Q: What chemical problem does this site pose for an antibody?

A: The target is a PqqD family protein from Holdemanella, possibly just one domain of it. The site spans strands, loops and part of a helix, mixing greasy side chains with charges and backbone groups. A binder must cover the greasy parts while giving hydrogen-bond partners to the polar groups it buries. All structures and binding effects described here are inferred by computation, not observed.

Q: Here is the target: MKLKDNFITHMSNGEQILVDVSGEFSGLIRNNESAARIVDCLKTETSVSKIVEQLSLEYEASNEELESAVKTVIDKLRSVGAIDE

And here is the starting antibody Fv: VH: QVQLQQSGPGLVKPSQTLSLTCGISGDSGSSEVVYWNWLRQSPSRGLEWLGRTLSPIPGLNDYAVSMKSRITINPDTSRNQFSLQLNSVTPEDTAVYYCAREIFGDEEIVGGYIDVWGRGTLVTVSS VL: QSVLTQPPSASGTPGQRVTISCSGSSSNIGSYDVNWYQQVPGKPPKLLIYYDNKRPSGVSDRFSGSKSGTSASLAISGLQSEDEADYYCEAAILGGPSLVFGGGTKLTVL

Predicted structure:
């Protein structure tokens, strides 16, 4: 899975914003720093398990907590059509 | 408090280019992510959205499908302005043209809303 | 033809409650929040309600908004003569132009 190329990211005031340059999604997505890190992992082809593995090197959370956070971010992105499966 | 000041000619001949400028003044407060919009209004069509440009990311424009072939919106951040060009106008393009600021709330997934409108400029397309 | 459908007119007497409907589809009102604008004759539109039911500072609590499914409603309680204006609903849309407006409702205060 991967973030679609037409969704671009930008850091603004300590938040990540995502905008769909195709115009199919007309809104704005806001991510905090931890969600932004997960989205950055999705800029290349990856999986939930690969993202959890990478984040376990960077965060003190358990693998179960990391997996839940990763799935939450992915589900949010899917809800607006931002994921290439 | 943001204020929008429109300028440009009120009369344009058919087949020519309609050009308008919107000046931005005042303190925007905390709004960093903004769409600058152009809209128009006529008795026959009501309010019609034409397009928008995203600040702070230059070159990110959305245009109405019906206008895509004729419209250009240009930000000019150095002058605190943005402009509209509409090519090859016909009498059907006669309308009051508005510039407008669209802002976003603080929630994770949000649409925008227009919180400030310019006063409008009547543009008549006639020979 | 407007993507969002509003009645072309509405009327009431001072002190009454009036509602203005806005009917859309799953791709607009069903997916995005509804905003409402008031336009007094000869003036530009002005934000009245945003995100379905929120009032900006300076807008009377006589104005309220609601949404159910693919329909939205603007209510004006304690109707006053200065409420005589045109009212427009607006939403974003999936897969198309970014903003769509209703055709507008002319409110007359009798």
């Amino acid at each position: 899975m991967k973030l679609k190329d037409n969704f671009i990211t930008h850091m603004s005031n300590g938040e990540q914003i995502l905008v769909d340059v195709s115009g199919e999604f007309s809104g704005l997505i806001r991510n905090n720093e931890s969600a932004a890190r997960i989205v950055d992992c999705l800029k290349t082809e990856t999986s939930v398990s690969k993202i959890v593995e990478q984040l376990s090197l960077e965060y003190e959370a358990s693998n179960e907590e990391l997996e839940s956070a990763v799935k939450t971010v992915i589900d949010k992105l899917r809800s607006v059509g931002a994921i290439d499966e | 408090q943001v204020q929008l000041q429109q300028s440009g000619p009120g009369l344009v001949k058919p087949s020519q280019t309609l050009s308008l400028t919107c000046g931005i003044s005042g303190d925007s407060g905390s709004s960093e992510v903004v769409y600058w919009n152009w809209l128009r209004q006529s008795p026959s069509r009501g309010l019609e959205w034409l397009g928008r440009t995203l600040s702070p990311i230059p070159g990110l424009n959305d245009y109405a499908v019906s206008m895509k072939s004729r419209i250009t919106i240009n930000p000019d951040t150095s002058r605190n302005q943005f402009s509209l060009q509409l090519n090859s106008v016909t009498p059907e393009d006669t309308a009051v043209y508005y510039c407008a600021r669209e802002i976003f709330g603080d929630e994770e997934i949000v649409g925008g809303y227009i919180d400030v409108w310019g006063r409008g400029t009547l543009v008549t397309v006639s020979s | 033809q407007s993507v969002l459908t509003q009645p072309p007119s509405a009327s009431g007497t001072p002190g009454q409650r009036v509602t203005i409907s806005c009917s859309g589809s799953s791709s607009n009102i069903g997916s995005y929040d509804v905003n409402w604008y008031q336009q007094v004759p000869g003036k530009p539109p002005k934000l009245l309600i945003y995100y379905d039911n929120k009032r900006p500072s300076g807008v009377s609590d006589r104005f309220s908004g609601s949404k159910s499914g693919t329909s939205a409603s603007l209510a004006i309680s304690g109707l006053q003569s200065e409420d005589e204006a045109d009212y427009y609903c607006e939403a974003a849309i999936l897969g198309g132009p970014s903003l769509v407006f209703g055709g507008g409702t002319k409110l007359t205060v009798l």

How are the designs compared?

A: Each is built on the reference, meaning the best design so far, and judged against it. Residues are numbered sequentially along each chain, not by an antibody scheme.

Q: Heavy Glu107, in CDR-H3, only grazes the target's Arg30. What does glycine in place of Glu107 do?

A: The mutation is predicted to be helpful, and this design becomes the reference. The backbone of Gly107 hydrogen-bonds to Arg30, though heavy Ile57 loses the target's Ile8. Glycine's flexibility probably lets the loop turn toward the arginine.

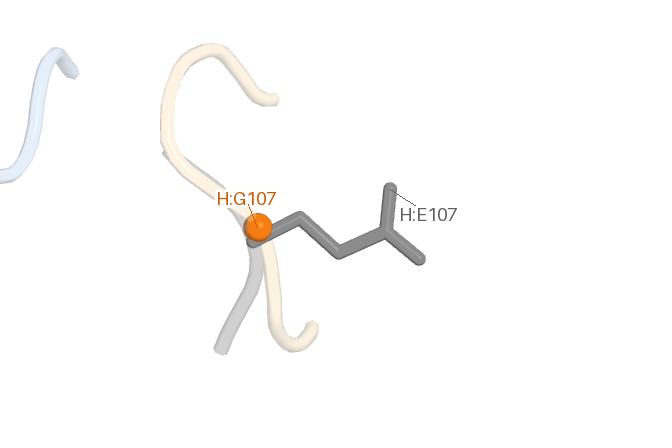
Glycine in place of heavy Glu107, with old side chains gray, new ones orange and target residues blue, though none is close enough to draw here. Each close-up shows one of several predicted models, with close polar atoms joined by dashes; the description keeps to bonds found in a majority of the models.

Q: What about threonine in place of both heavy Ser31 and heavy Val110? Ser31, in CDR-H1, has no steady contact, while Val110, in CDR-H3, pairs backbones with the target's Leu28.

A: This design is expected to be a weaker binder. Thr31 hydrogen-bonds to the target's Ser12 and Asn13, and Thr110 keeps the pairing. However, heavy Val33 leaves Leu28 and heavy Gly107 loses its bond to Arg30, which may outweigh the gains.

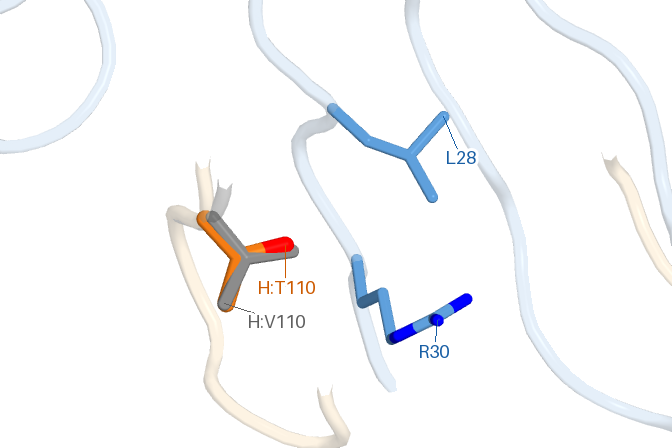
Threonine in place of heavy Val110, with target Leu28 and Arg30.

Q: Heavy Glu108 pairs backbones with the target's Arg30 and lies against its Lys76, forming a salt bridge. Suppose we take serine in place of Glu108, with isoleucine in place of heavy Val110, the partner of target Leu28?

A: The pair is predicted to be very harmful. Both backbone pairings survive, but serine is too short and uncharged to engage Lys76. The lost salt bridge is a likely cause, although isoleucine may contribute.

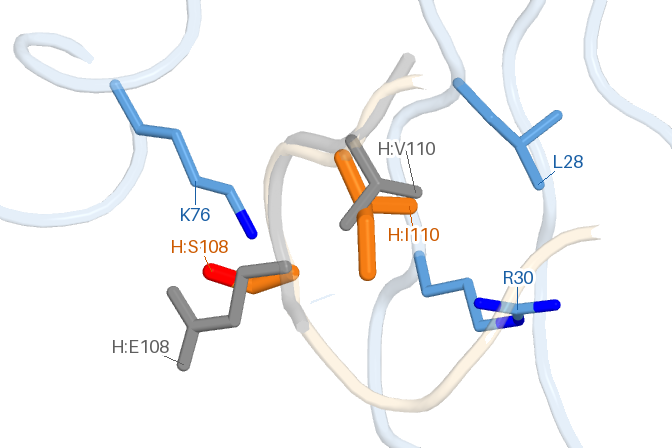
Serine in place of heavy Glu108 and isoleucine in place of heavy Val110, with target Leu28, Arg30 and Lys76.

Q: Heavy Arg52, in CDR-H2, now just brushes the target's Ser26, and heavy Ile109, in CDR-H3, nestles against its Phe25, Lys76 and Val80. How about serine in place of Arg52 and tryptophan in place of Ile109?

A: A much weaker binder is expected, and no reliable bound arrangement emerges. Tryptophan may be too bulky for the space between the target's loop and helix, but the two mutations cannot be separated.

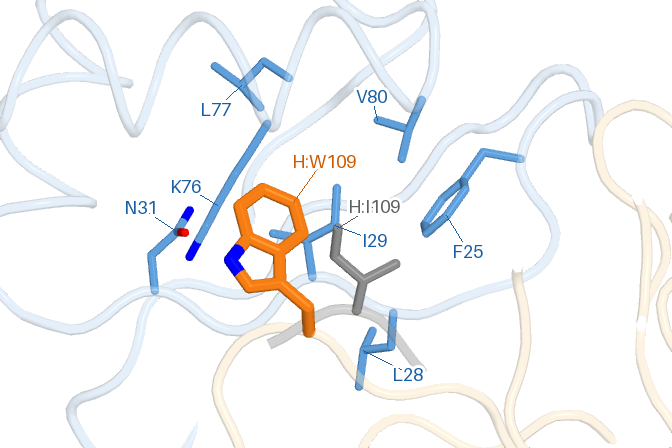
Tryptophan in place of heavy Ile109, with target residues including Phe25, Lys76 and Val80.

Q: And lysine in place of heavy Ser31, which has no steady partner, with threonine in place of heavy Val110, opposite target Leu28?

A: Together they are predicted to be harmful. Lys31 finds no partner either, and Thr110 keeps the backbone pairing. Heavy Gly107 again loses its bond to the target's Arg30, so a small shift of CDR-H3 may be responsible.

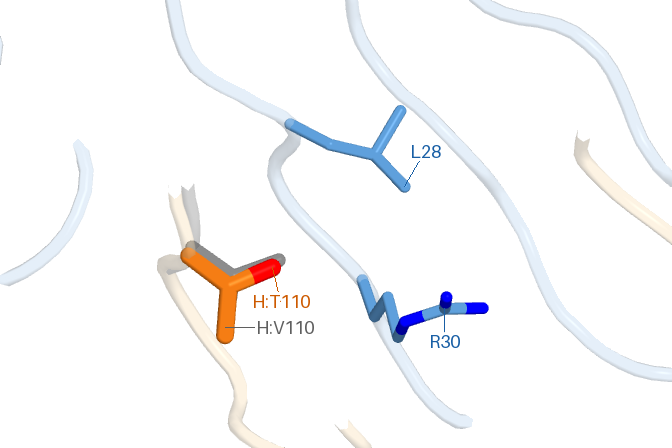
Threonine in place of heavy Val110, beside target Leu28 and Arg30.

Q: Consider threonine in place of that same heavy Ser31, plus proline in place of heavy Ile109, which rests on the target's Phe25, Lys76 and Val80.

A: This is expected to be a far weaker binder. Thr31 makes no steady contact, and Pro109 touches the same three residues. Heavy Gly107 and Glu108 both lose their backbone bonds to the target's Arg30, and heavy Val33 leaves its Leu28, despite new contacts from heavy Leu60 and light Gly96. Proline's rigid ring plausibly distorts the backbone pairing next door.

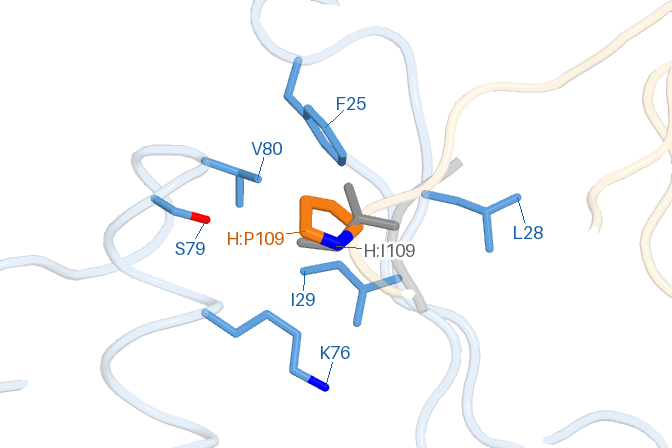
Proline in place of heavy Ile109, with target residues including Phe25, Lys76 and Val80.

Q: What happens with tyrosine in place of both heavy Arg52, which skims the target's Ser26, and heavy Glu108, which holds its Arg30 and Lys76?

A: The combination is predicted to be strongly harmful. Tyr52 has no steady contact. Tyr108 keeps the backbone pairing and leans on Arg30 and Lys76, but the salt bridge is gone, as is heavy Gly107's bond. Since serine also fared badly here, this position probably needs negative charge, though neither mutation came alone.

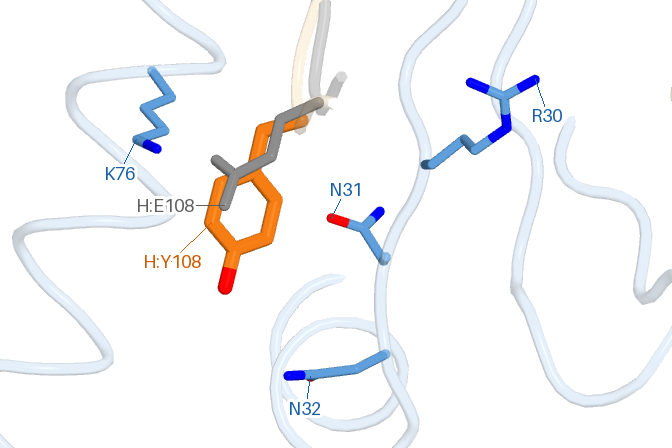
Tyrosine in place of heavy Glu108, with target residues including Arg30 and Lys76.

Q: Heavy Val110 pairs with the target's Leu28, and heavy Gly111 hardly reaches its Gly27. What of threonine in place of Val110 and phenylalanine in place of Gly111?

A: The result is expected to be a stronger binder, and both mutations enter the reference. Thr110 keeps the pairing and also presses against Leu28, while Phe111 covers the target's Phe25, Ser26 and Gly27. Having no side chain, Gly27 leaves a flat surface that suits a ring. Phenylalanine may be the main contributor, since Thr110 appeared in two weaker designs, but neither mutation is isolated.

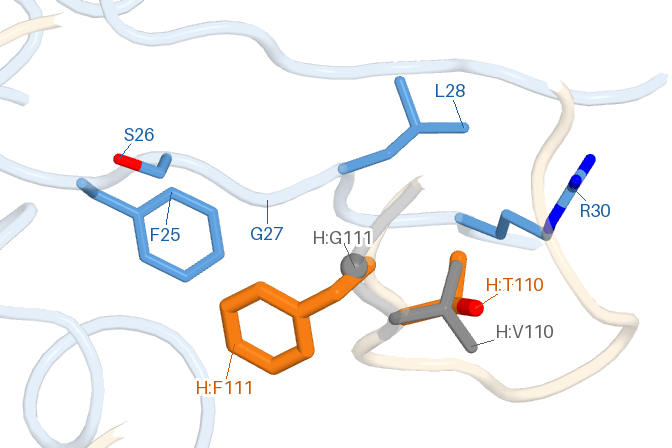
Threonine in place of heavy Val110 and phenylalanine in place of heavy Gly111, with target Phe25 through Leu28 and Arg30.

Q: In CDR-H2, heavy Leu54 sits against the target's Val19. Does isoleucine in place of Leu54 matter?

A: It is predicted to be harmful. Ile54 makes no steady contact, and heavy Glu32 loses a hydrogen bond to the target's Ser12. Isoleucine branches closer to the backbone, which probably leaves its bulk short of Val19.

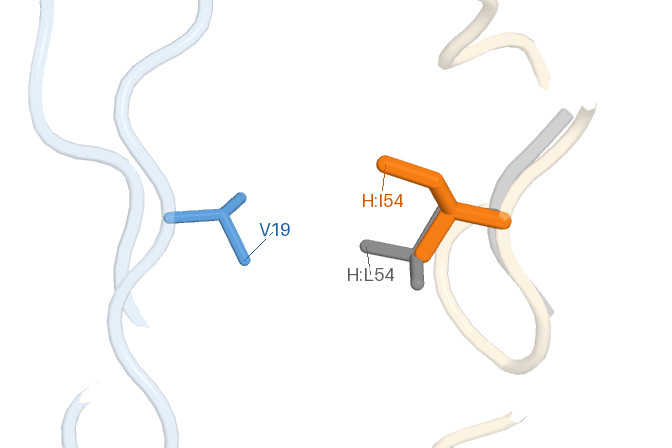
Isoleucine in place of heavy Leu54, with target Val19.

Q: Then phenylalanine in place of heavy Leu54, over target Val19, with valine in place of light Gly96, a CDR-L3 residue at the fringe of the target's Gly23 and Ser26?

A: These are predicted to be harmless but no real gain, so the reference stands. Phe54 reaches the target's Ile17 as well as Val19, while Val96 stays peripheral. Heavy Pro56 and light Tyr32 also gain contacts. The greasy patch apparently accepts a ring, but the contacts do not explain why nothing improves.

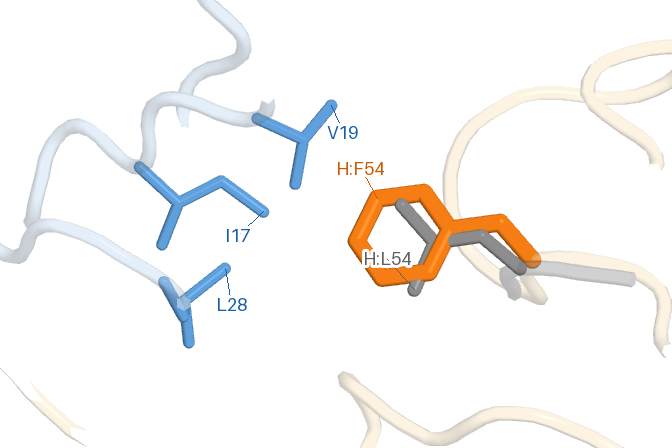
Phenylalanine in place of heavy Leu54, with target Ile17, Val19 and Leu28.

Q: What about lysine in place of heavy Ile109 alone, amid the target's Phe25, Lys76 and Val80?

A: That single mutation is predicted to be severely harmful, leaving no trustworthy pose. It would put a positive charge in a greasy hollow beside Lys76, so both the cost of shedding water and charge repulsion are likely.

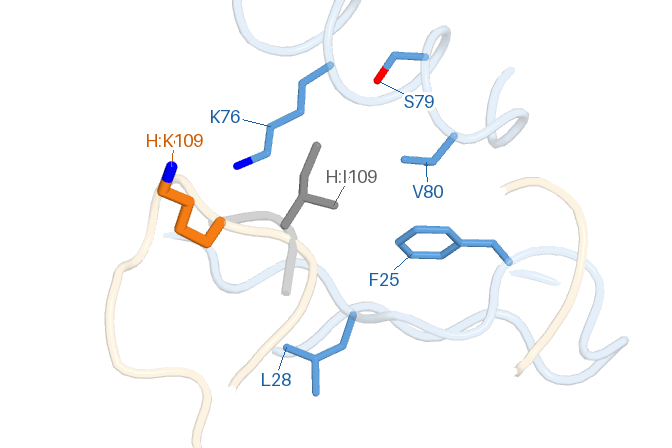
Lysine in place of heavy Ile109, with target residues including Phe25, Lys76 and Val80.

Q: Heavy Phe104, in CDR-H3, lies on the target's Leu28, and light Ala92, in CDR-L3, scarcely meets its Ser26. How do isoleucine in place of Phe104 and glycine in place of Ala92 fare?

A: Expect a much weaker binder. Ile104 still touches Leu28 and adds a backbone bond to the target's Arg30, and Gly92 stays marginal. Yet heavy Val33 and Leu54 lose their hold on Leu28 and Val19, respectively. The ring may brace this greasy cluster, or glycine may loosen the light loop.

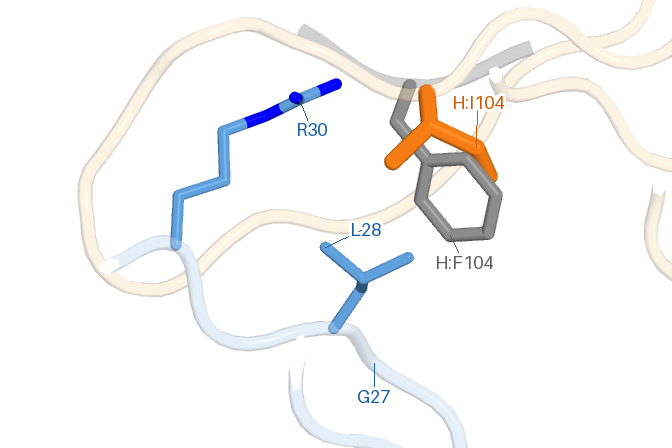
Isoleucine in place of heavy Phe104, with target Gly27, Leu28 and Arg30.

Q: And tyrosine in place of heavy Phe104, on target Leu28, with valine in place of heavy Ile109, on target Phe25, Lys76 and Val80?

A: The prediction is that they are harmful. Tyr104 keeps Leu28 and adds the target's Gly27, but Val109 no longer reaches Val80. An underfilled hollow is a reasonable explanation, though tyrosine's hydroxyl could also carry a cost.

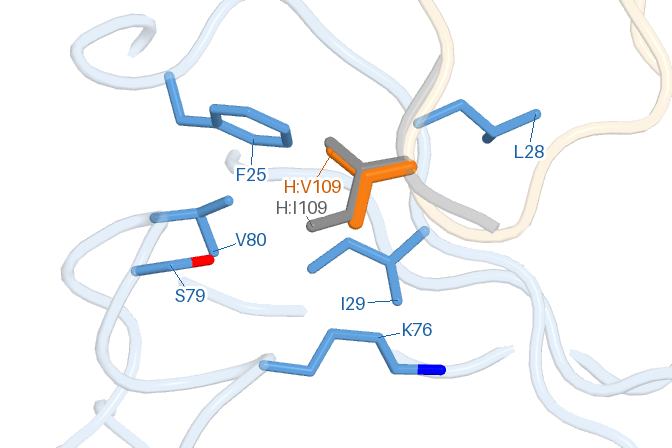
Valine in place of heavy Ile109, with target residues including Phe25, Lys76 and Val80.

Q: Heavy Phe111 covers the target's Phe25, Ser26 and Gly27. What does leucine in place of Phe111 do?

A: A weaker binder is expected. Leu111 loses Phe25 and only brushes the other two, although light Tyr32 gains a bond to the backbone of target Glu24. This lone mutation suggests that the ring's broad, flat face matters beyond simple greasiness.

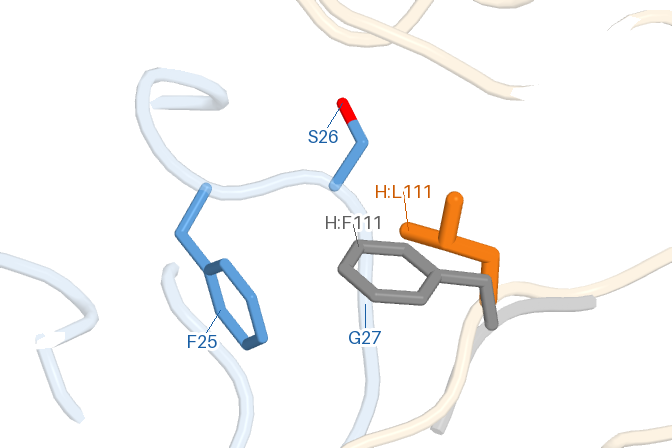
Leucine in place of heavy Phe111, with target Phe25, Ser26 and Gly27.

Q: Suppose glutamine goes in place of both heavy Leu54, on target Val19, and heavy Phe111, on the target's Phe25 loop?

A: This is predicted to be highly harmful, and the complex has no dependable pose. Two nonpolar contacts are traded for amides that probably find nothing to replace their bonds with water. Each one's share is unknown.

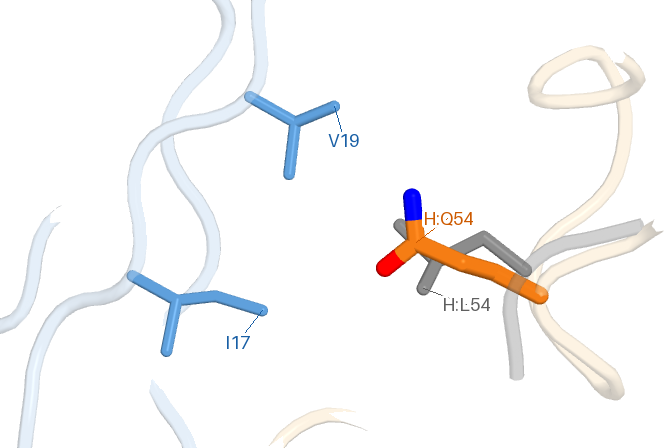
Glutamine in place of heavy Leu54, laid onto the reference's pose, with target Ile17 and Val19.

Q: Heavy Tyr35 makes glancing contact with the target's Val19, as light Gly96 does with its Gly23 and Ser26. What about glycine in place of Tyr35 and asparagine in place of Gly96?

A: The design is expected to be a weaker binder. Gly35 has no steady contact, and Asn96 remains peripheral. Heavy Ser31 gains hydrogen bonds, but heavy Glu32, Leu54 and Pro56 lose the target's Ser12, Val19 and His10, respectively. Tyr35 may therefore support the neighboring loops despite touching so little.

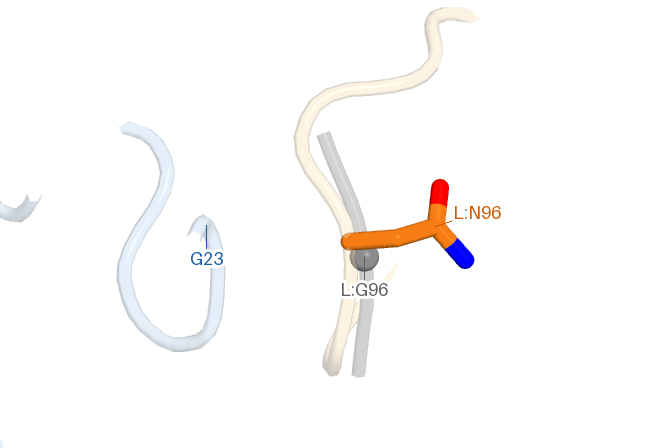
Asparagine in place of light Gly96, with target Gly23.

Q: Light Gly96 skirts the target's Gly23 and Ser26, and light Pro97 rests on that Gly23. What follows from glutamine in place of Gly96 and asparagine in place of Pro97?

A: The pair is predicted to be helpful and joins the reference. The backbone of Gln96 hydrogen-bonds to Ser26 and to the backbone of Gly23, which light Gly95 now also pairs with. Asn97 bonds to the backbone of target Asp20, while heavy Glu32 loses Ser12. Removing proline may free CDR-L3 to match the target's loop, though the credit cannot be divided.

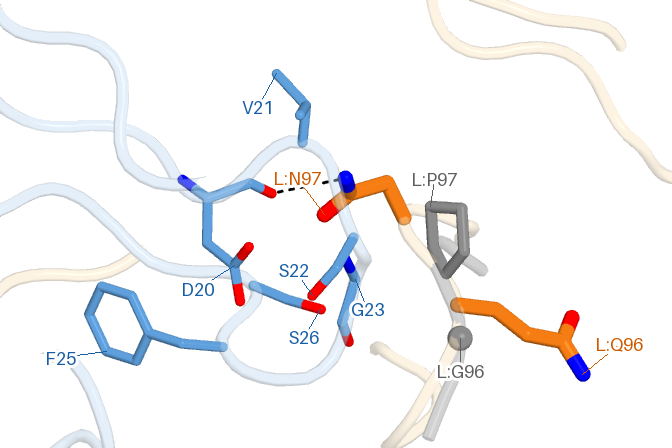
Glutamine in place of light Gly96 and asparagine in place of light Pro97, with target residues including Asp20, Gly23 and Ser26.

Q: Which design comes out best overall?

A: That last one, which is expected to be a much stronger binder than the start and has a confidently modelled interface. It carries heavy Gly107, Thr110 and Phe111, and light Gln96 and Asn97.

Its sequence is: VH: QVQLQQSGPGLVKPSQTLSLTCGISGDSGSSEVVYWNWLRQSPSRGLEWLGRTLSPIPGLNDYAVSMKSRITINPDTSRNQFSLQLNSVTPEDTAVYYCAREIFGDGEITFGYIDVWGRGTLVTVSS VL: QSVLTQPPSASGTPGQRVTISCSGSSSNIGSYDVNWYQQVPGKPPKLLIYYDNKRPSGVSDRFSGSKSGTSASLAISGLQSEDEADYYCEAAILGQNSLVFGGGTKLTVL

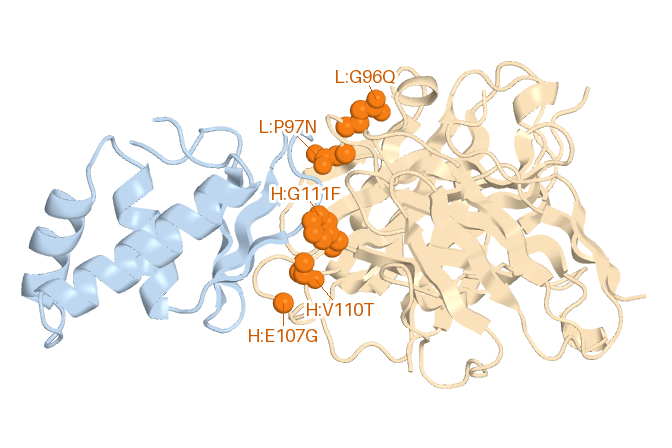
The whole final complex, with the target pale blue, the binder pale orange and the side chains that differ from the start as orange spheres.

Q: What does this target want from a binder?

A: The predictions favor a CDR-H3 that pairs backbones with the target's Leu28 and Arg30, with flexible glycine at heavy 107. They favor an acid at heavy 108 for target Lys76, isoleucine at heavy 109 to span target Phe25 and Val80, and phenylalanine at heavy 104 and 111 for target Leu28 and the Phe25 loop. Heavy 54 suits leucine, or apparently phenylalanine, against target Val19, and CDR-L3 does best when it hydrogen-bonds to the target's loop around Gly23.

They argue against a positive charge at heavy 109, isoleucine at heavy 54 and leucine at heavy 111. Less certainly, because these mutations came in pairs, they disfavor proline or a change of size at heavy 109, losing the acid at heavy 108, polar side chains on the greasy contacts, and removing the ring of heavy Tyr35.